Designing a minibinder for ribosome-binding factor A

Target, bacterial ribosome-binding factor A: MAREYSRVDRIGDQMQRELAQLIQREVKDPRVGMVTVNDVKVSRDLGYADIYISLLSTEELTEDSPEVQDSLTVLNKASGFLRGQVGRAMKLRVVPHLRFHFDKLLGQSRKMDRLIREAVGDKPAVPRDDNDDPVSDNPERDA

Starting binder: PSLAERLHEKWQKEFEVVKILFENGNFPHARRSARKLKNDLETVLFYFPPSERGDIERLHREFLRYIRRVQ

Predicted structure:
């Protein structure tokens, strides 16, 4: 039981890497931003793969942002083409159908991260670790 | 400032937040934020030429070194 989930998880991880490259290389539509593939969840029978994306941006984007909606629309319309490409790249006998979604959980996490930074005073002056201490790499160590 | 420079500055700040989350023991949030930052840093390598990404590559190496230590 756990081994089959692990195998499917490994396929998802490889698919994540392949799709990140394929989208950048093959999807030429200017409405598609700079896509980050955050996670791929493959069904147990390899019927479907749910692809969770975000966009590289200096602005905080949500699923309602026009850039996100445009990217999702184009990627889902291109899903058949991308499925063919990823199937060849991974040499899969059974290739999942691809469904693209915005990664809502990481969007909410970014808002929380921003609030934490503002509470700290926007001065994360955590000293850099100057060396790799073999006992502990605790960043609390005084430099 | 270039887009690569603005993203680099943004991600330096996000890396500091990731460190704070690990230090405070908020591991589910820390791991989620770290995974997102990792994926963003790796994605930028596909979209920017080598001449624009030296600072981001250095940040990526520092980030990966840190993550290996804290798991």
């Amino acid at each position: 039981m756990a081994r089959e989930y692990s195998r499917v998880d490994r396929i998802g991880d490889q698919m994540q890497r392949e799709l990140a490259q394929l989208i950048q290389r093959e999807v030429k539509d200017p409405r598609v931003g700079m896509v980050t593939v955050n996670d791929v969840k493959v069904s147990r029978d390899l019927g479907y793969a749910d692809i969770y994306i975000s966009l590289l941006s200096t602005e905080e984007l949500t699923e309602d942002s026009p850039e996100v909606q445009d990217s999702l629309t184009v990627l889902n319309k291109a899903s058949g083409f991308l499925r063919g490409q990823v199937g060849r790249a991974m040499k899969l006998r059974v290739v999942p159908h691809l469904r693209f979604h915005f990664d809502k959980l990481l969007g909410q996490s970014r808002k929380m991260d921003r609030l934490i930074r503002e509470a700290v005073g926007d001065k994360p002056a955590v000293p850099r670790d100057d060396n790799d201490d073999p006992v502990s790499d605790n960043p609390e160590r005084d430099a | 400032p270039s887009l690569a420079e603005r993203l680099h500055e943004k991600w330096q700040k996000e890396f500091e937040v990731v460190k704070i989350l690990f230090e405070n023991g908020n591991f589910p949030h820390a791991r989620r934020s770290a995974r997102k930052l990792k994926n963003d840093l790796e994605t930028v390598l596909f979209y920017f030429p080598p001449s624009e990404r030296g600072d981001i590559e250095r940040l990526h190496r520092e980030f990966l070194r840190y993550i290996r230590r804290v798991q």

All structures and binding changes described here are computed predictions, not measurements.

1. The binder's Lys36, on helix 2, hydrogen-bonds to target Ser54, rests against Leu106 and lies near Arg110. Would Lys36Tyr strengthen the binder's grip? Prediction: Yes, modelled binding is much stronger, and this variant becomes the parent, the design that further mutations build on. The tyrosine meets target Asn38, Asp103, Leu106 and Ser109, hydrogen-bonding to Asp103 and the Leu106 backbone, while binder Asn39 gains a hydrogen bond to target Asn38. The ring probably fills this site better while removing repulsion from Arg110.

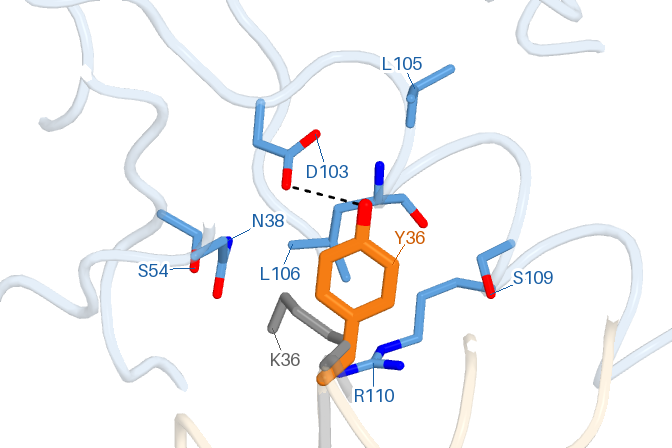
Lys36Tyr, with the old side chain gray, the new one orange, and target residues including Asp103, Leu106 and Arg110 blue. Each close-up shows one of several predicted models, with close polar atoms joined by dashes; the discussion ignores those that don't recur across predictions.

2. Binder Arg6 touches target Thr58, and binder Asn39 hydrogen-bonds to target Asn38. Should Arg6Asp + Asn39His go into affinity maturation? Prediction: No; the pair seems to undermine binding. Both new residues keep the same neighbors, but His39 makes no hydrogen bond, which may account for the decline.

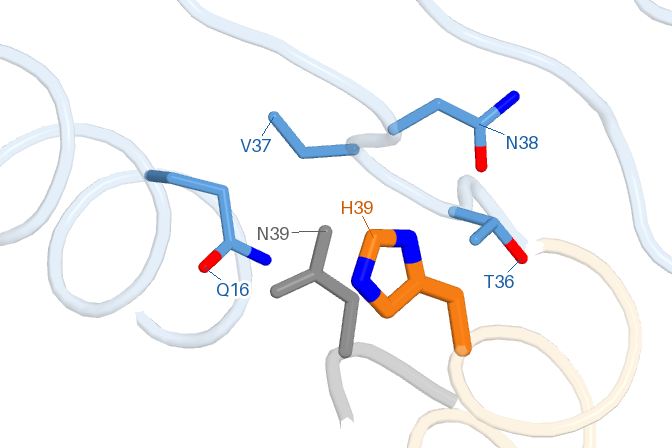
Asn39His beside target Gln16 and Asn38.

3. On helix 1, binder Leu7 lies against target Ser57 and Thr58. Binder Leu3 grazes target Met34 and Thr58, and binder Lys13 grazes target Arg117. Does Leu3Asp + Leu7Val + Lys13Arg help or hurt? Prediction: It hurts computed binding badly. Asp3 has no stable contact, Val7 hardly reaches Thr58, and Arg13 brings positive charge near Arg117. Binder Asn39 and Thr43 also lose hydrogen bonds. Poorer packing and repulsion could both contribute.

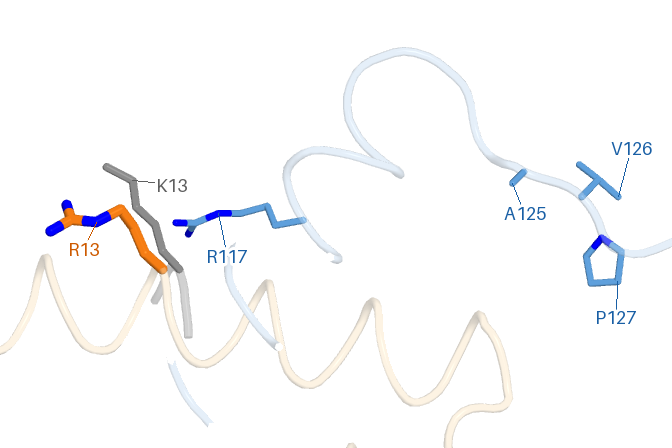
Lys13Arg beside target Arg117.

4. Binder Leu7 touches target Ser57 and Thr58, while binder His29 touches target Met112 and hydrogen-bonds to Asp113. Binder Tyr47 meets target Gln24 and Met34 and bonds to the Val35 backbone. With Leu7Asn + His29Tyr + Tyr47Met, should we expect improvement? Prediction: No, expect a steep decline. The variant cannot be placed reliably on the target, so its contacts offer no explanation.

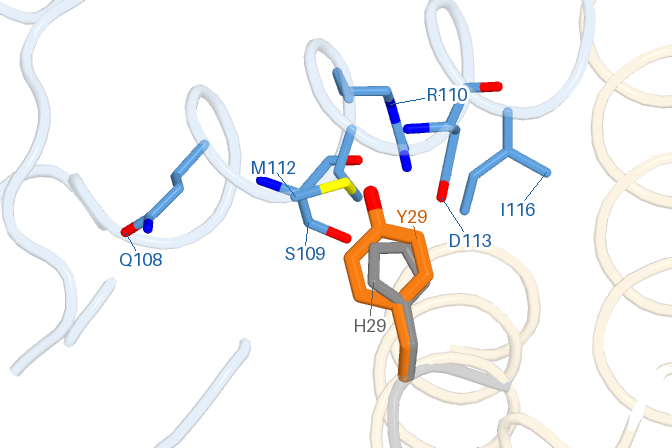
His29Tyr, overlaid on the parent's pose, near target Met112 and Asp113.

5. Binder Tyr36 hydrogen-bonds to target Asp103 and the Leu106 backbone. Binder Asp40 bonds to target Thr36, touches Leu56 and forms a salt bridge with Arg110. Does Tyr36Trp + Asp40Met strengthen or weaken the complex? Prediction: It greatly weakens the modelled complex. The binder shifts, leaving Trp36 against Leu106 and Arg110, and Met40 against Leu56. Neither keeps the old polar interactions, a likely cost that cannot be divided between them.

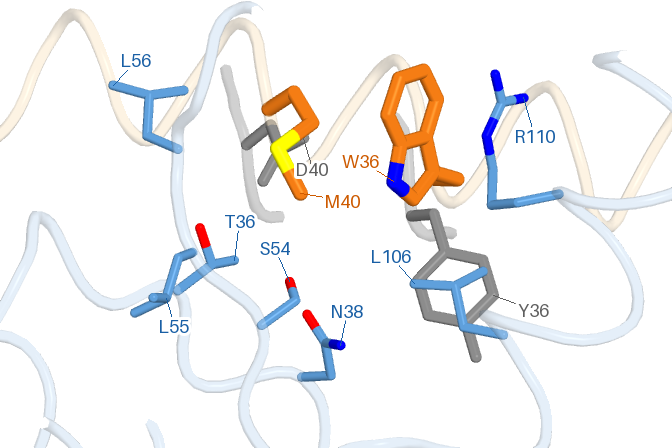
Tyr36Trp + Asp40Met among target Thr36, Leu56, Leu106 and Arg110.

6. The amide of binder Asn39 hydrogen-bonds to target Asn38. Would Asn39Phe tighten the grip? Prediction: No, the computed grip weakens. The ring leans on target Gln16 and Asn38, and the binder moves. Phenylalanine's side chain cannot replace the hydrogen bond, and its added surface apparently fails to compensate in this polar patch.

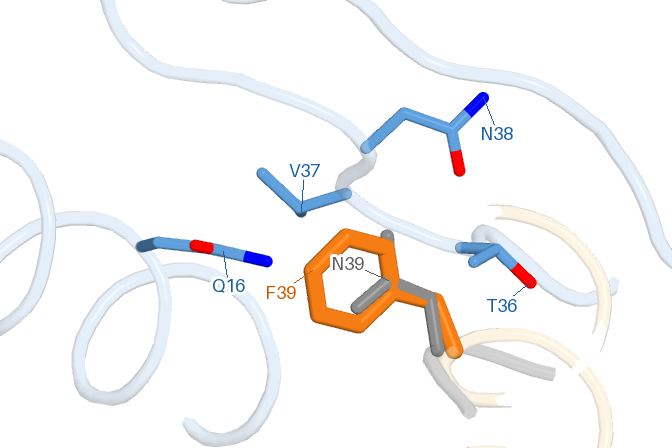
Asn39Phe beside target Gln16 and Asn38.

7. Binder Arg32, on helix 2, only brushes target Ser109. Should Arg32Met go into affinity maturation? Prediction: Optional; binding seems unaffected, and the parent stays. Methionine settles more closely against Ser109, but a small polar residue probably offers it little hydrophobic surface to bury.

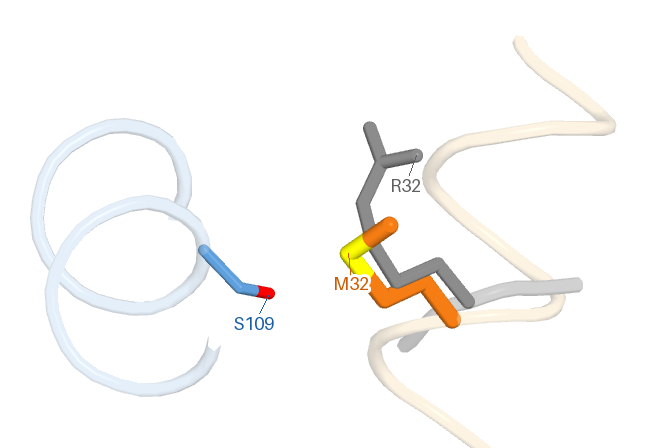
Arg32Met beside target Ser109.

8. Binder Ile20 lightly contacts target Ile116 and Val120, while binder His29 touches target Met112 and hydrogen-bonds to Asp113. Does Ile20Met + His29Leu help or hurt? Prediction: Neither, so the parent is kept. Met20 rests on Val120, and Leu29 keeps the Met112 contact without the bond to Asp113. Either that bond matters little or gains elsewhere offset it, including a hydrogen bond from binder Arg6 to target Thr58.

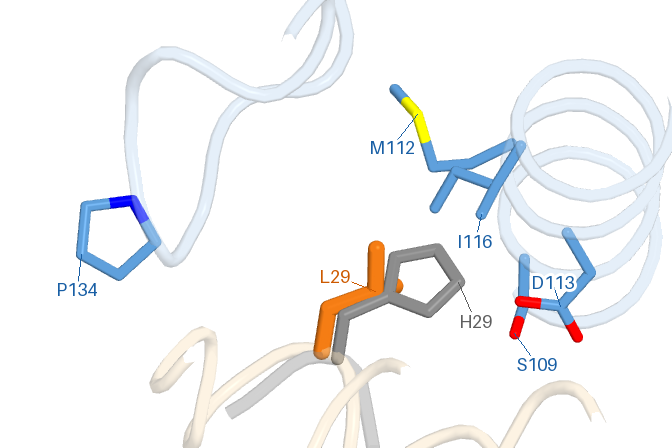
His29Leu near target Met112 and Asp113.

9. Binder Arg6, early in helix 1, rests against target Thr58. If we introduce Arg6Lys, should the binder improve? Prediction: No, expect no meaningful change; the parent stands. Lysine still reaches Thr58 despite a shift in pose, suggesting that either long, positive side chain serves here.

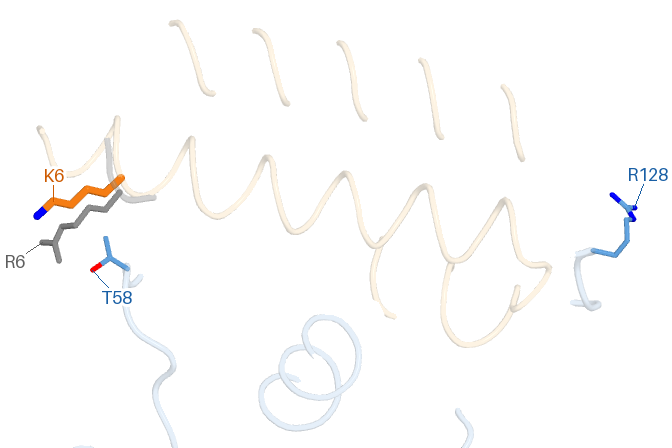
Arg6Lys near target Thr58 and Arg128.

10. Binder Leu21 touches target Ile116, and binder His29 engages target Met112 and Asp113. Binder Phe46 covers target Ala20, Gln21 and Gln24, its backbone hydrogen-bonding to Gln24. Does Leu21Ala + His29Phe + Phe46Leu strengthen or weaken the complex? Prediction: It strengthens the modelled complex and becomes the parent. Leu46 preserves the old contacts, Phe29 keeps only Met112, and Ala21 has no lasting partner. These contacts do not explain the gain, though an accompanying shift may seat the binder better.

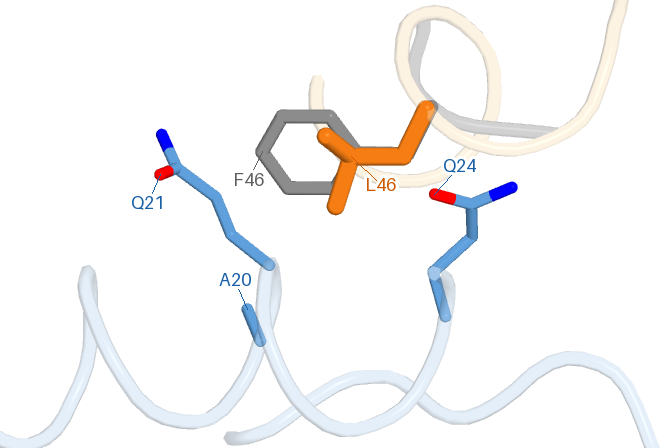
Phe46Leu against target Ala20, Gln21 and Gln24.

11. Binder Phe29 now lies on target Met112, and binder Val44 just reaches target Leu56. Would Phe29His + Val44Ala strengthen the grip? Prediction: Yes, computed binding is far stronger, and this becomes the parent. The restored histidine touches target Ser109 and Met112 and hydrogen-bonds to Asp113, while Ala44 still only skims Leu56. As the pose adjusts, binder Ser33 bonds to Asp113, and binder Val17 and Ile20 meet target Arg117 and Val120, respectively. The recovered polar contacts may help, as may the smaller residue at 44, but neither mutation is tested alone.

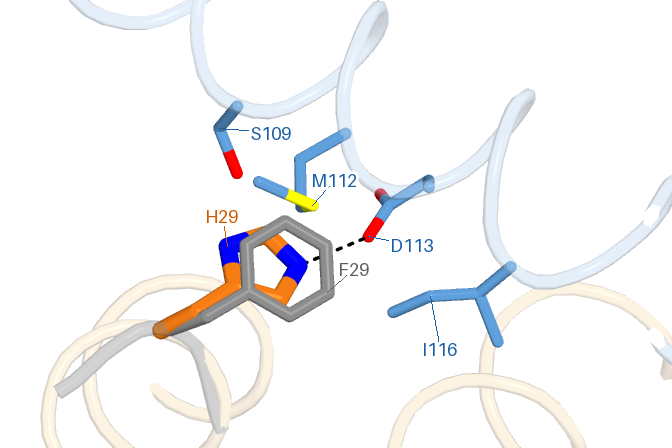
Phe29His near target Ser109, Met112 and Asp113, with the earlier binder overlaid on the variant's pose.

12. Binder Arg35 hydrogen-bonds to target Gln16 and the Asn38 backbone and forms a salt bridge with Asp39. Binder Asn39 also bonds to target Asn38. Should Arg35Val + Asn39Trp go into affinity maturation? Prediction: No; it seems to undermine binding severely. The binder adopts a different pose, with Val35 on target Thr36 and Leu56, and Trp39 on target Gly107 and Arg110. The original polar pair probably helps hold helix 2 in register.

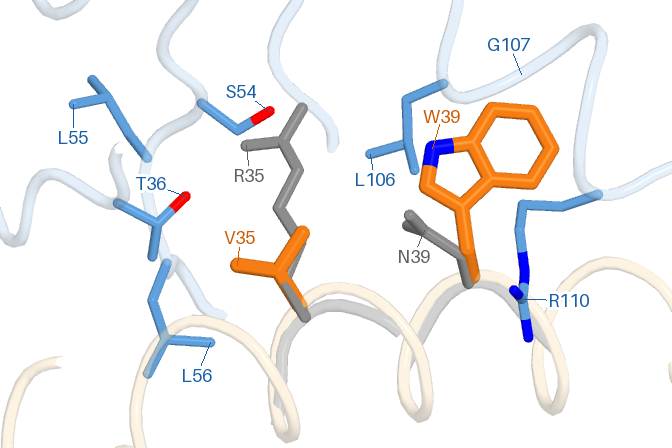
Arg35Val + Asn39Trp near target Thr36, Leu56, Gly107 and Arg110, with the earlier binder overlaid on the variant's pose.

13. Binder Glu23 has no regular partner, and binder Arg32 brushes target Ser109. Binder Tyr36 sits among target Asn38, Asp103, Leu106 and Ser109. Does Glu23Thr + Arg32Ala + Tyr36Met help or hurt? Prediction: It hurts modelled binding. Thr23 stays clear, and Ala32 grazes target Ala143. Met36 touches Leu106 and Ser109 but lacks tyrosine's hydrogen bonds, a plausible cause, although binder Arg35 also loses its salt bridge.

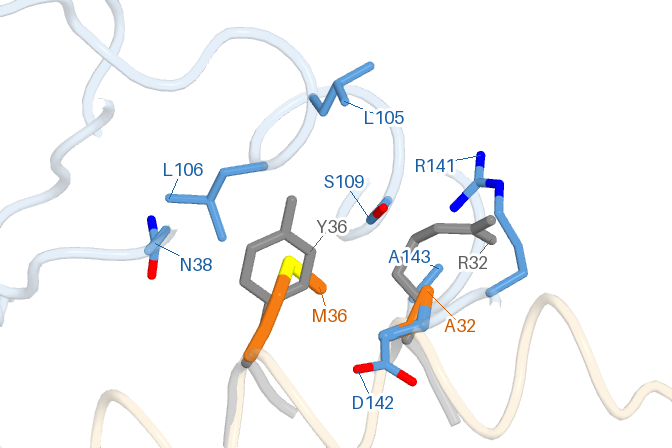
Arg32Ala + Tyr36Met near target Leu106, Ser109 and Ala143.

14. Binder Trp11 rests on target Leu56, while binder Phe22 and Ala30 make no consistent target contact. Should we expect Trp11Phe + Phe22Tyr + Ala30Gly to improve the binder? Prediction: No, expect much the same binding; the parent remains. Phe11 still covers Leu56, now joined by binder Leu7, and the other mutated positions stay off the interface. A smaller aromatic ring appears sufficient.

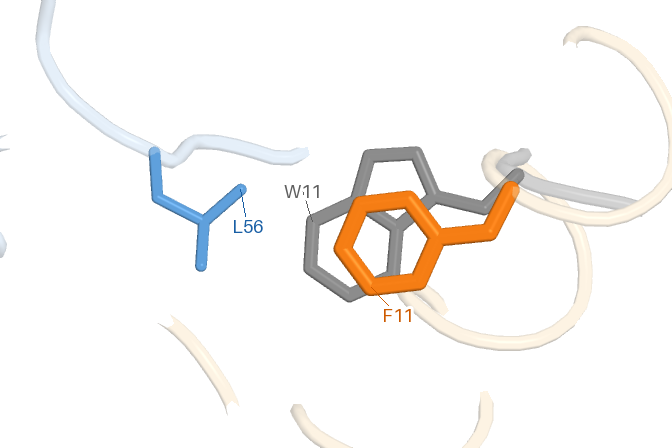
Trp11Phe against target Leu56.

15. Binder Glu23, on helix 1, has no stable contact with the target. Does Glu23Gly strengthen or weaken the complex? Prediction: It does neither, and the parent is kept. The pose moves, but glycine also finds no partner, consistent with a position outside the binding surface.

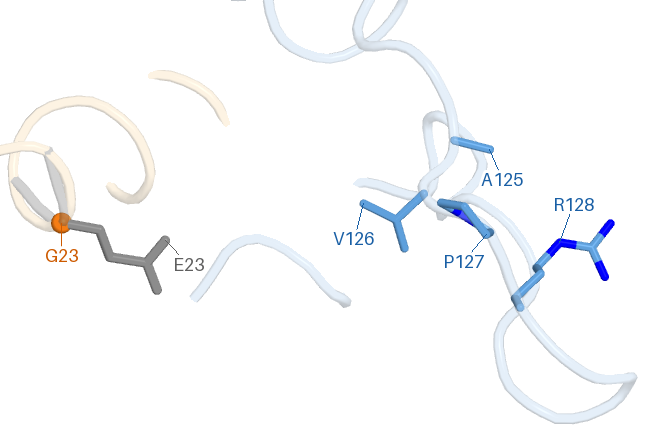
Glu23Gly with target Ala125, Val126, Pro127 and Arg128.

16. Binder Asp40 hydrogen-bonds to target Thr36 and touches Leu56. Binder Arg32 skims target Ser109, and binder Arg69, on helix 3, has no steady partner. Would Arg32Lys + Asp40Glu + Arg69Tyr strengthen the grip? Prediction: No, computed binding stays roughly level, so the parent stands. Contacts at 32 and 69 are unchanged. Glu40 keeps Leu56 and trades the Thr36 bond for a salt bridge with target Arg110, while binder Arg35 loses its own bridge. These changes may cancel.

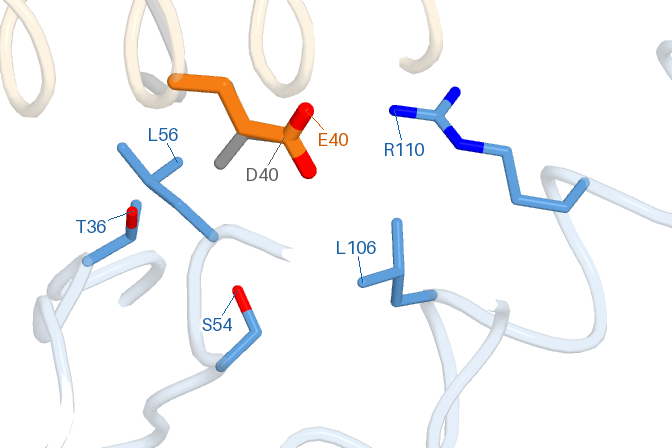
Asp40Glu among target Thr36, Leu56 and Arg110.

17. Binder Glu16 lies off the interface, and binder Asn39 bonds to target Asn38. Binder Thr43 hydrogen-bonds to target Thr36 and touches Leu56. Should Glu16Ile + Asn39Leu + Thr43Met go into affinity maturation? Prediction: No; it seems to reduce binding. Ile16 stays clear, Leu39 touches Asn38, and Met43 meets target Ala20, Thr36 and Leu56. Hydrogen bonds disappear at binder positions 39, 40 and 43, and nonpolar contact is probably a poor substitute.

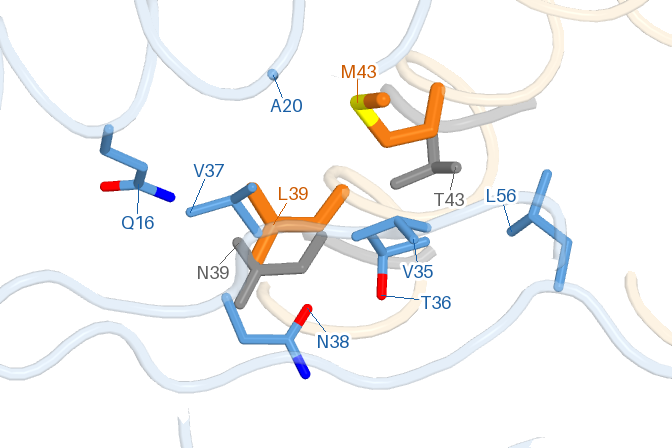
Asn39Leu + Thr43Met near target Ala20, Thr36, Asn38 and Leu56.

18. Binder Arg35 engages target Gln16, Asn38 and Asp39, and binder Asn39 bonds to target Asn38. Does Arg35Tyr + Asn39His help or hurt? Prediction: It hurts computed binding. Tyr35 retains a hydrogen bond to the Asn38 backbone, and His39 bonds to Gln16 instead of Asn38. The salt bridge to Asp39 is gone, though binder Glu14 gains one with target Arg110. Polarity alone appears insufficient here, so reach and geometry probably matter too.

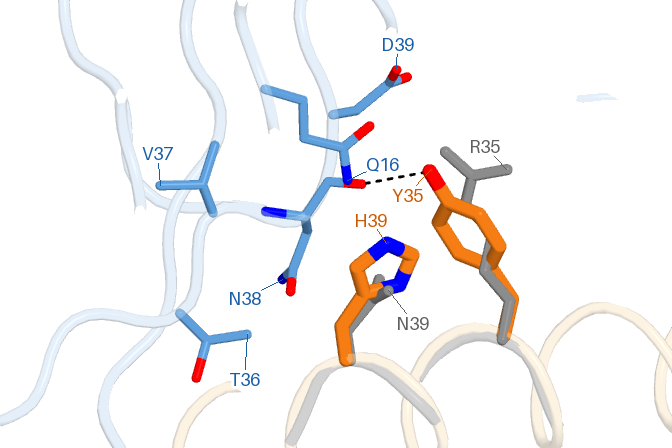
Arg35Tyr + Asn39His near target Gln16, Asn38 and Asp39, with the earlier binder overlaid on the variant's pose.

19. Binder Lys10 hydrogen-bonds to the backbone of target Ser57 and sits near the like-charged Arg110. Binder Thr43 bonds to target Thr36 and touches Leu56. With Lys10Gln + Thr43Phe, should we expect improvement? Prediction: No, expect a large decline. Gln10 scarcely reaches target Ser57 and Thr58, while Phe43 spreads over target Gln24, Met34, Val35, Thr36 and Leu56. The pose shifts, and hydrogen bonds vanish at both mutated positions and at binder Ser33, Asn39 and Asp40. The bulky ring may displace helix 2, though Lys10Gln could share the blame.

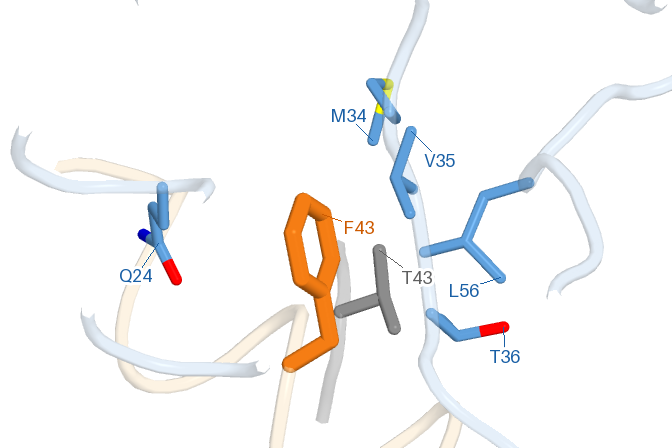
Thr43Phe among target Gln24, Met34, Thr36 and Leu56.

The best design comes from trial 11. It carries Leu21Ala + Lys36Tyr + Val44Ala + Phe46Leu and is predicted to bind far better than the start.

Final binder: PSLAERLHEKWQKEFEVVKIAFENGNFPHARRSARYLKNDLETALLYFPPSERGDIERLHREFLRYIRRVQ

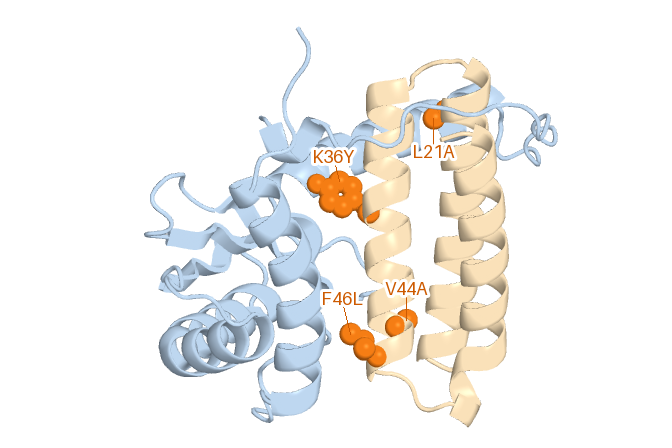
The final complex, with the target pale blue, the binder pale orange and side chains that differ from the start as orange spheres.

The predictions favor a binder whose helix 2 combines packing with well-placed hydrogen bonds. The clearest preferences are tyrosine at 36, reaching target Asp103 and Leu106, and a small amide at 39, facing target Asn38. Combined mutations also support binder Arg35 near target Gln16 and Asp39, an acidic residue at 40, and compact Thr43 against target Thr36. Binder His29 suits target Asp113, although its hydrogen bond appears dispensable in some combinations.

Around this center, the predictions favor keeping hydrophobic contacts: binder Leu7 on target Ser57 and Thr58, an aromatic residue at 11 on target Leu56, binder Val17 and Ile20 by target Ile116, and binder Leu46, Tyr47 and Phe48 across the target's Ala20, Gln24 and Met34 patch. They argue against lysine at 36, close to target Arg110, and against exchanging the polar side chains at binder positions 35, 39, 40 and 43 for hydrophobic or aromatic ones, even when those touch more of the target.